A nanobody against a Sphingobacterium hemerythrin-like protein

The starting design was a 121-residue nanobody, modelled with its three CDR loops spread across the helices and strands of a hemerythrin-like domain-containing protein from Sphingobacterium.

Target sequence: MEKFEDQWQDDDADVGRKVREATFNDEEIGRLREKLKSLLVKFAEHKLIEGELYPFFRDQKVQEEYDHTVLLIEKRHAEIKELFSVKDN

Starting binder sequence: EVQLVESGGGLVQPGGSLRLSCAASGFDFMFYDMSWVRQAPGKGLEWIGRISFFDFTFYNPSLKSLVTISRDNSKNTLYLQMNSLRAEDTATYYCATPARIMRIRTTLDYWGQGTTVTVSS

All structures and outcomes here were computed rather than measured, and real binding may differ. Residues are numbered sequentially along each chain, not by an antibody scheme.

On the helical side, the binder's Met30, Phe31, Phe53, Phe54, Phe56 and Met102 covered a largely nonpolar surface that included target Phe24, Leu36, Leu40, Val70 and Ile73. On the strand side, binder Trp47, Arg50, Phe58 and Arg105 met the target segment from His46 to Pro55. Several other binder residues gathered around target Phe4, near the N-terminus.

The first design changed Arg103 to Asn in CDR3, and the prediction was reduced binding. The arginine had made no steady contact with the target, yet with asparagine the binder could not be placed with confidence. The contacts did not explain the loss, and the starting design remained the running best.

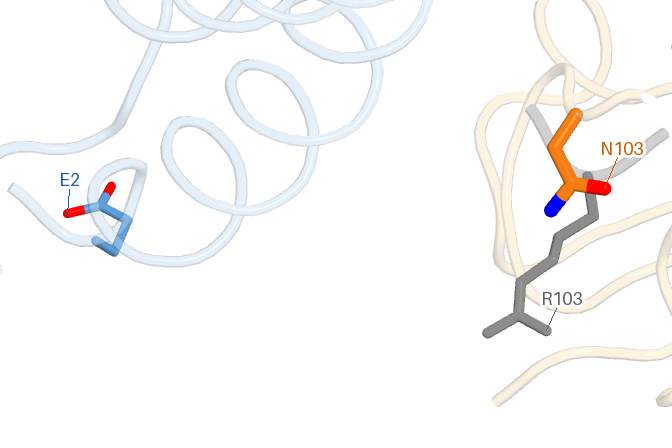
Binder Arg103 to Asn near target Glu2, with the old side chain in gray, the new one in orange and the target in blue. In every panel, a dashed line is a polar contact in that particular model; the description keeps to bonds found in a majority of the models.

When Thr106 to Ile was applied to CDR3, predicted binding went down. The threonine had only grazed target Tyr54, and the mutant had no reliable pose. Isoleucine is bulkier and lacks the hydroxyl, either of which may have disturbed the loop beside the strand. Threonine stayed.

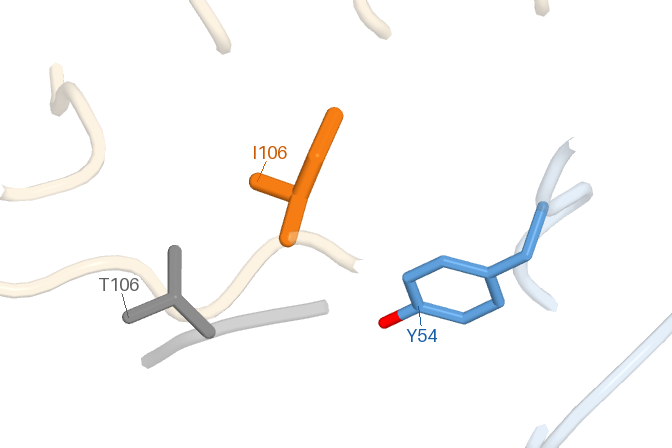
Binder Thr106 to Ile beside target Tyr54.

Tyr32 to Trp, in CDR1, seemed to hurt binding in the model. The tyrosine ring had rested against target Phe4, whereas the tryptophan design's position on the target was uncertain. The larger indole may have been hard to accommodate, and it was not kept.

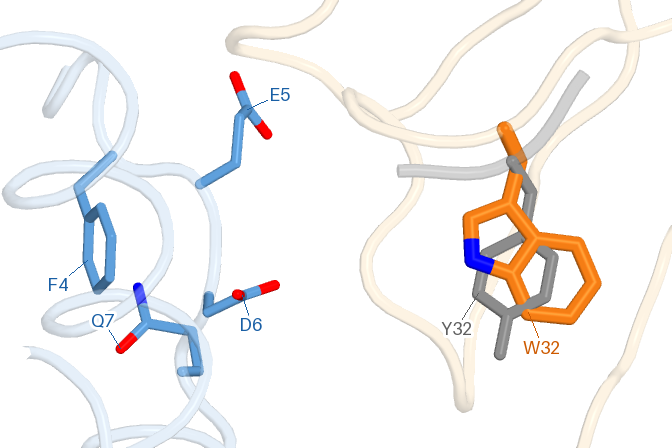
Binder Tyr32 to Trp with target Phe4, Glu5, Asp6 and Gln7.

Relative to the running best, Arg50 to Gln in CDR2 made the predicted interaction weaker. The arginine had formed a salt bridge with target Glu52, hydrogen-bonded to the Leu53 backbone and lain against Tyr54. With glutamine, no dependable arrangement emerged. A shorter, neutral side chain cannot supply that salt bridge, which plausibly contributed, and arginine was retained.

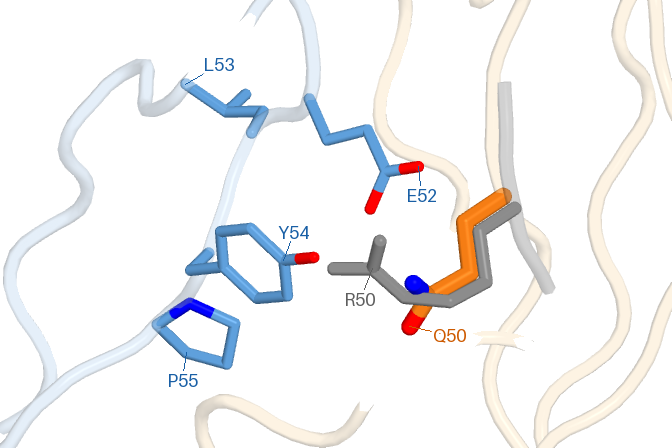
Binder Arg50 to Gln with target Glu52, Leu53, Tyr54 and Pro55.

The Met102 to Ile mutant was expected to bind less avidly than the running best. This CDR3 methionine had lain against Val70 and Glu74, a turn apart on a target helix, but the mutant complex was too uncertain to read. Isoleucine branches close to the backbone and perhaps could not follow the surface as flexible methionine did. It was dropped.

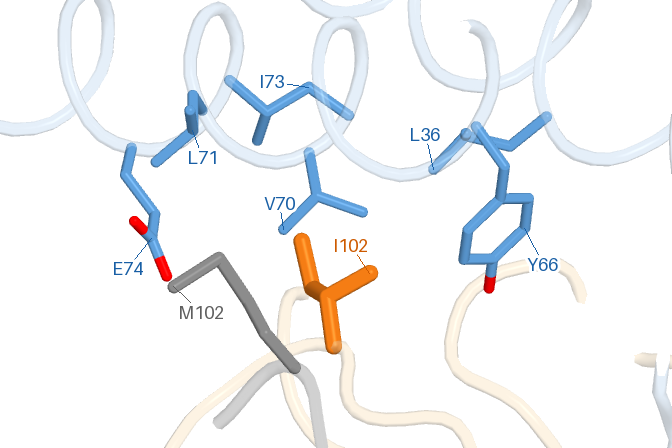
Binder Met102 to Ile among target residues including Tyr66, Val70, Ile73 and Glu74.

Next came Phe53 to Glu in CDR2, which was predicted to reduce binding. The ring had contacted target Leu36 and Ile73 while its backbone hydrogen-bonded to Arg33. The glutamate design found no convincing placement, probably because a carboxylate is costly to bury against aliphatic side chains. Phenylalanine stayed.

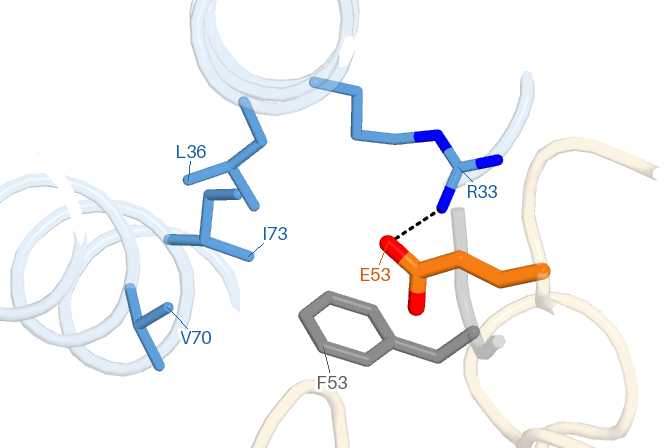
Binder Phe53 to Glu with target Arg33, Leu36, Val70 and Ile73.

With Arg105 to Leu in CDR3, computed binding fell. The arginine had leaned on target Ile49 and Tyr54 and formed a salt bridge with Glu50, and its replacement left the binding mode unresolved. Leucine offers nonpolar surface but lacks the reach and the charge, either of which may have mattered. The mutation was set aside.

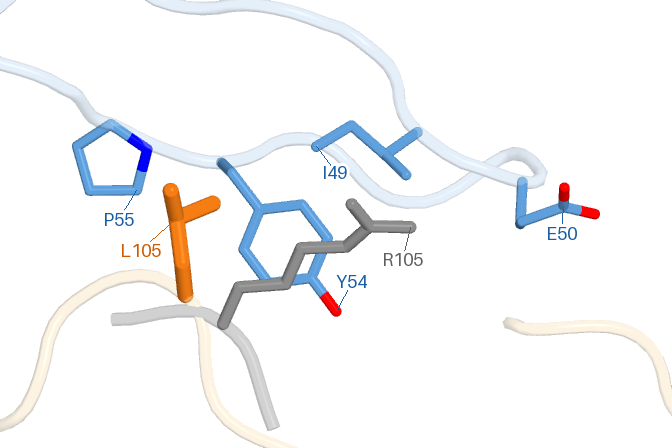
Binder Arg105 to Leu with target Ile49, Glu50, Tyr54 and Pro55.

Phe54 to Asp, in CDR2, appeared to harm modelled binding. The ring had sat among target Arg33, Leu36, Lys37, Leu40 and Tyr66, and the aspartate design gave no trustworthy pose. The nearby basic residues might seem to invite an acid, but their long aliphatic stems, together with the leucines, probably made this a mainly hydrophobic site. The starting design was still the running best.

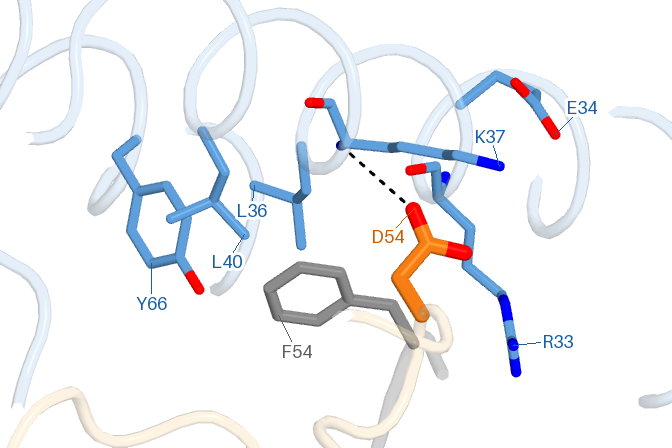
Binder Phe54 to Asp with target Arg33, Glu34, Leu36, Lys37, Leu40 and Tyr66.

Compared with the running best, Phe54 to Leu made the predicted interaction stronger. Leucine kept the contacts with target Arg33, Leu36 and Lys37 but no longer reached Leu40 or Tyr66. Elsewhere, binder Asp28 traded its salt bridge with target Lys81 for packing and a backbone hydrogen bond with target Asp6. Binder Tyr32 also met that aspartate, and binder Phe53 lost touch with target Ile73. A smaller hydrophobe may have let the binder seat more comfortably. This design became the running best.

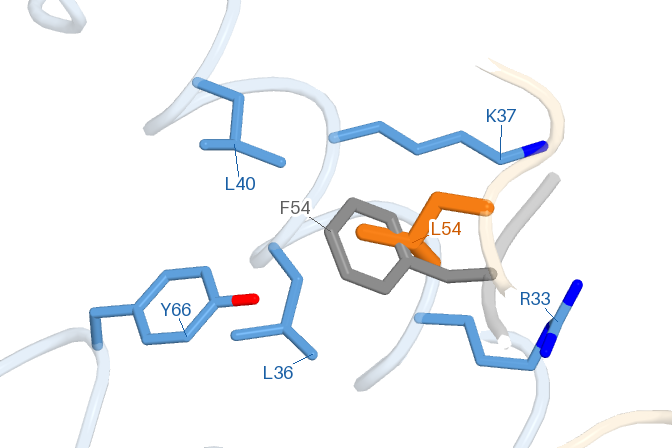
Binder Phe54 to Leu with target Arg33, Leu36, Lys37, Leu40 and Tyr66.

The Ile104 to Leu mutant was expected to bind more avidly than the running best. In CDR3, isoleucine had touched target Pro55, Phe57 and Tyr66, and leucine kept only the aromatic partners. Backbone hydrogen bonds from binder Glu1 to target Asp10 and from binder Asp28 to target Asp6 also disappeared, as did the contact of binder Val2 with target Gln7. No new contact accounted for the gain, though moving the branch outward may have improved the fit against the rings. Leu104 was carried forward with Leu54.

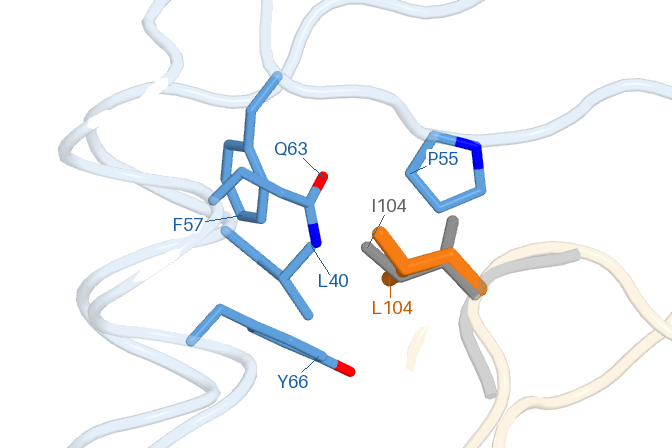
Binder Ile104 to Leu with target Leu40, Pro55, Phe57, Gln63 and Tyr66.

The next design returned Leu54 to Phe, and the prediction was greatly reduced binding. Both side chains contacted target Leu36 and Lys37, but the ring reached Leu40 and gave up Arg33. Leucine had now been favored with either residue at binder position 104, suggesting that its size or shape suited this helix better. Leu54 stayed.

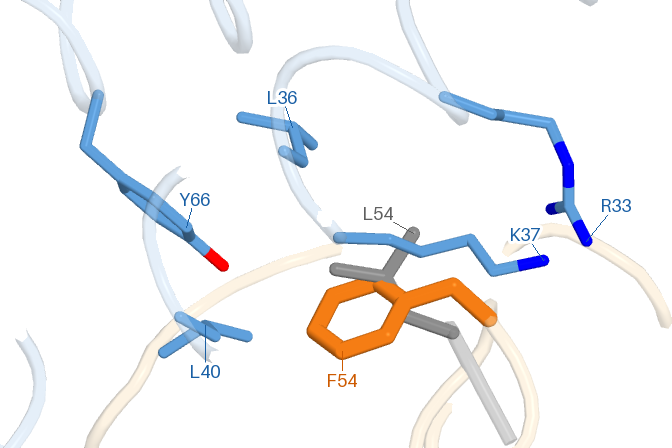
Binder Leu54 to Phe with target Arg33, Leu36, Lys37, Leu40 and Tyr66.

When Tyr32 to Phe was applied, predicted binding stayed about level. Tyrosine had touched target Phe4, while phenylalanine made no lasting contact. Neither the hydroxyl nor that contact seemed to contribute much, so the earlier tryptophan result more likely reflected bulk. The running best kept its tyrosine.

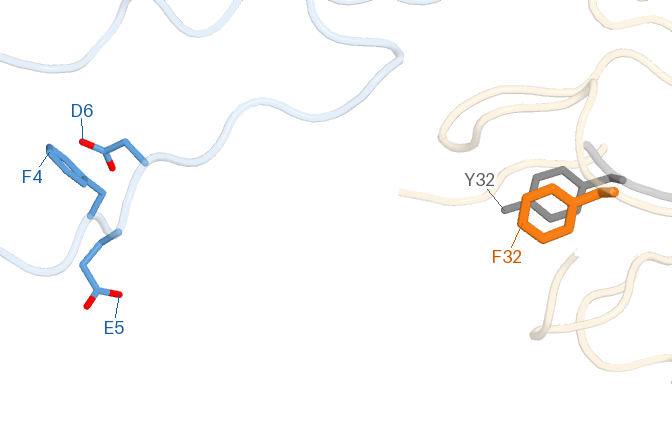
Binder Tyr32 to Phe with target Phe4, Glu5 and Asp6.

Ile101 to Pro, in CDR3, seemed to help binding in the model. In the running best, isoleucine had made a backbone hydrogen bond to target Glu5, whereas proline had no consistent target partner, so the contacts did not explain the improvement. Proline restricts the backbone and may have steadied the loop that presented binder Met102 and Leu104. It joined the two leucines in the running best.

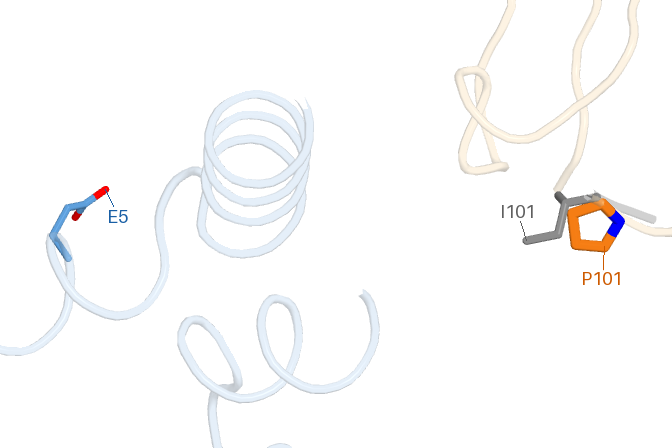
Binder Ile101 to Pro near target Glu5.

Against that running best, Arg50 to Asp made the predicted interaction far weaker. The salt bridge to target Glu52, the hydrogen bond to the Leu53 backbone and the packing against Tyr54 gave way to a glancing contact with Leu53. Binder framework residue Asn73 also parted from target Phe24. Repulsion from Glu52 probably played a part, but neutral glutamine had also fared poorly, suggesting that the strand favored arginine's length and positive charge. Arg50 was kept.

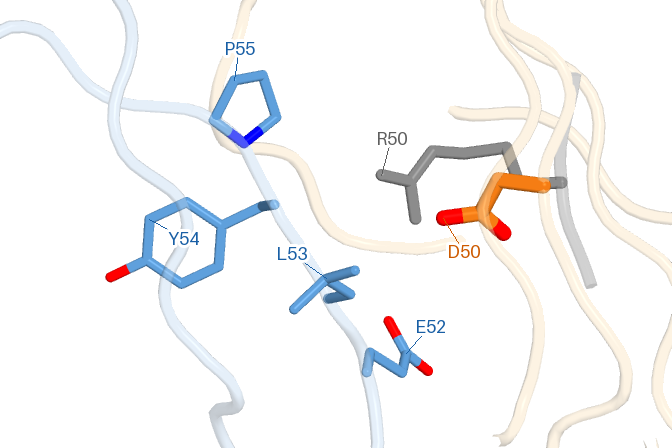
Binder Arg50 to Asp with target Glu52, Leu53, Tyr54 and Pro55.

The Thr106 to Gly mutant was expected to bind about as well as the running best. By this stage threonine made a backbone hydrogen bond to target Tyr54, a residue that glycine merely brushed. Both the bond and the side chain appeared dispensable. Taken with isoleucine, tested in the starting background, this suggested that the position tolerated losing bulk better than gaining it. Glycine was not carried forward.

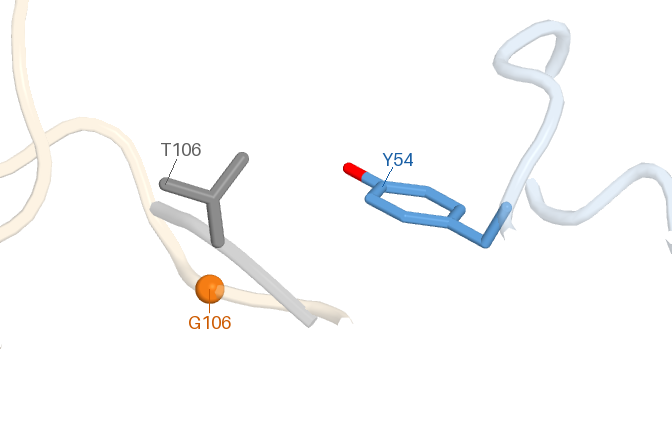
Binder Thr106 to Gly beside target Tyr54.

For Met102 to Tyr, the prediction was reduced binding. Tyrosine preserved methionine's contacts with target Val70, Ile73 and Glu74 and added a hydrogen bond to His77, while binder Asp55 gained a salt bridge to target Arg33. The added contacts did not account for the outcome. Perhaps the rigid ring, like the branched isoleucine, fitted the helix less well than methionine, which stayed.

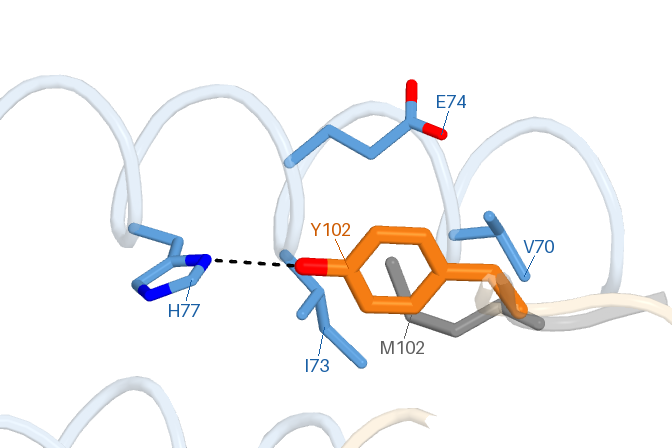
Binder Met102 to Tyr with target Val70, Ile73, Glu74 and His77.

With Met102 to Gly, computed binding dropped sharply. The packing against target Val70, Ile73 and Glu74 dwindled to faint contact with Tyr66 and Val70. Binder Asp55 again gained the salt bridge to target Arg33, without making up the loss. Removing the side chain probably left a hydrophobic patch uncovered, and methionine was retained.

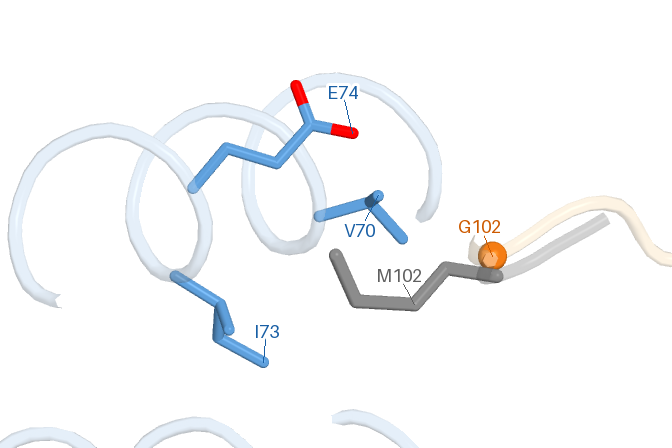
Binder Met102 to Gly with target Val70, Ile73 and Glu74.

The best design overall combined Phe54 to Leu, Ile101 to Pro and Ile104 to Leu. It was predicted to bind far better than the starting design, and its interface was modelled with confidence.

Final binder sequence: EVQLVESGGGLVQPGGSLRLSCAASGFDFMFYDMSWVRQAPGKGLEWIGRISFLDFTFYNPSLKSLVTISRDNSKNTLYLQMNSLRAEDTATYYCATPARPMRLRTTLDYWGQGTTVTVSS

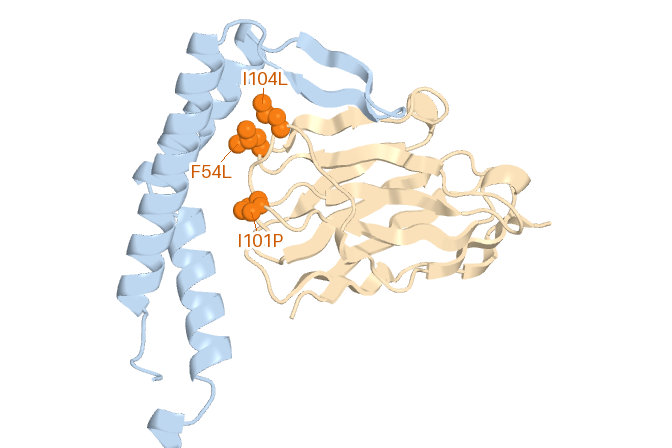
The whole final complex, with the target in pale blue, the binder in pale orange and the side chains that differ from the start as orange spheres.

On the target's helices, the predictions favored hydrophobic side chains of suitable shape: leucine at binder position 54 against target Arg33, Leu36 and Lys37, phenylalanine at 53 against target Leu36, and flexible methionine at 102 across target Val70, Ile73 and Glu74. Leucine at 104 spanned target Tyr66 and the loop residue Phe57. Binder Met30, Phe31 and Phe56 extended this surface and binder Asp28 paired with target Lys81, although those positions were never varied.

Along the strands, the predictions favored arginine at binder position 50, engaging target Glu52, the Leu53 backbone and Tyr54, and arginine at 105 against target Ile49 and Tyr54. Binder Trp47 and Phe58, also unvaried, lay alongside. Within CDR3, Pro101 and Arg103 were preferred despite having no steady target contact. The changes to avoid were acids at binder positions 50, 53 and 54, glutamine at 50, asparagine at 103, leucine at 105, phenylalanine in place of Leu54, extra bulk at 32 or 106, and a branched, aromatic or absent side chain at 102. Predicted binding to this target seemed to depend more on how well side chains fitted than on adding contacts.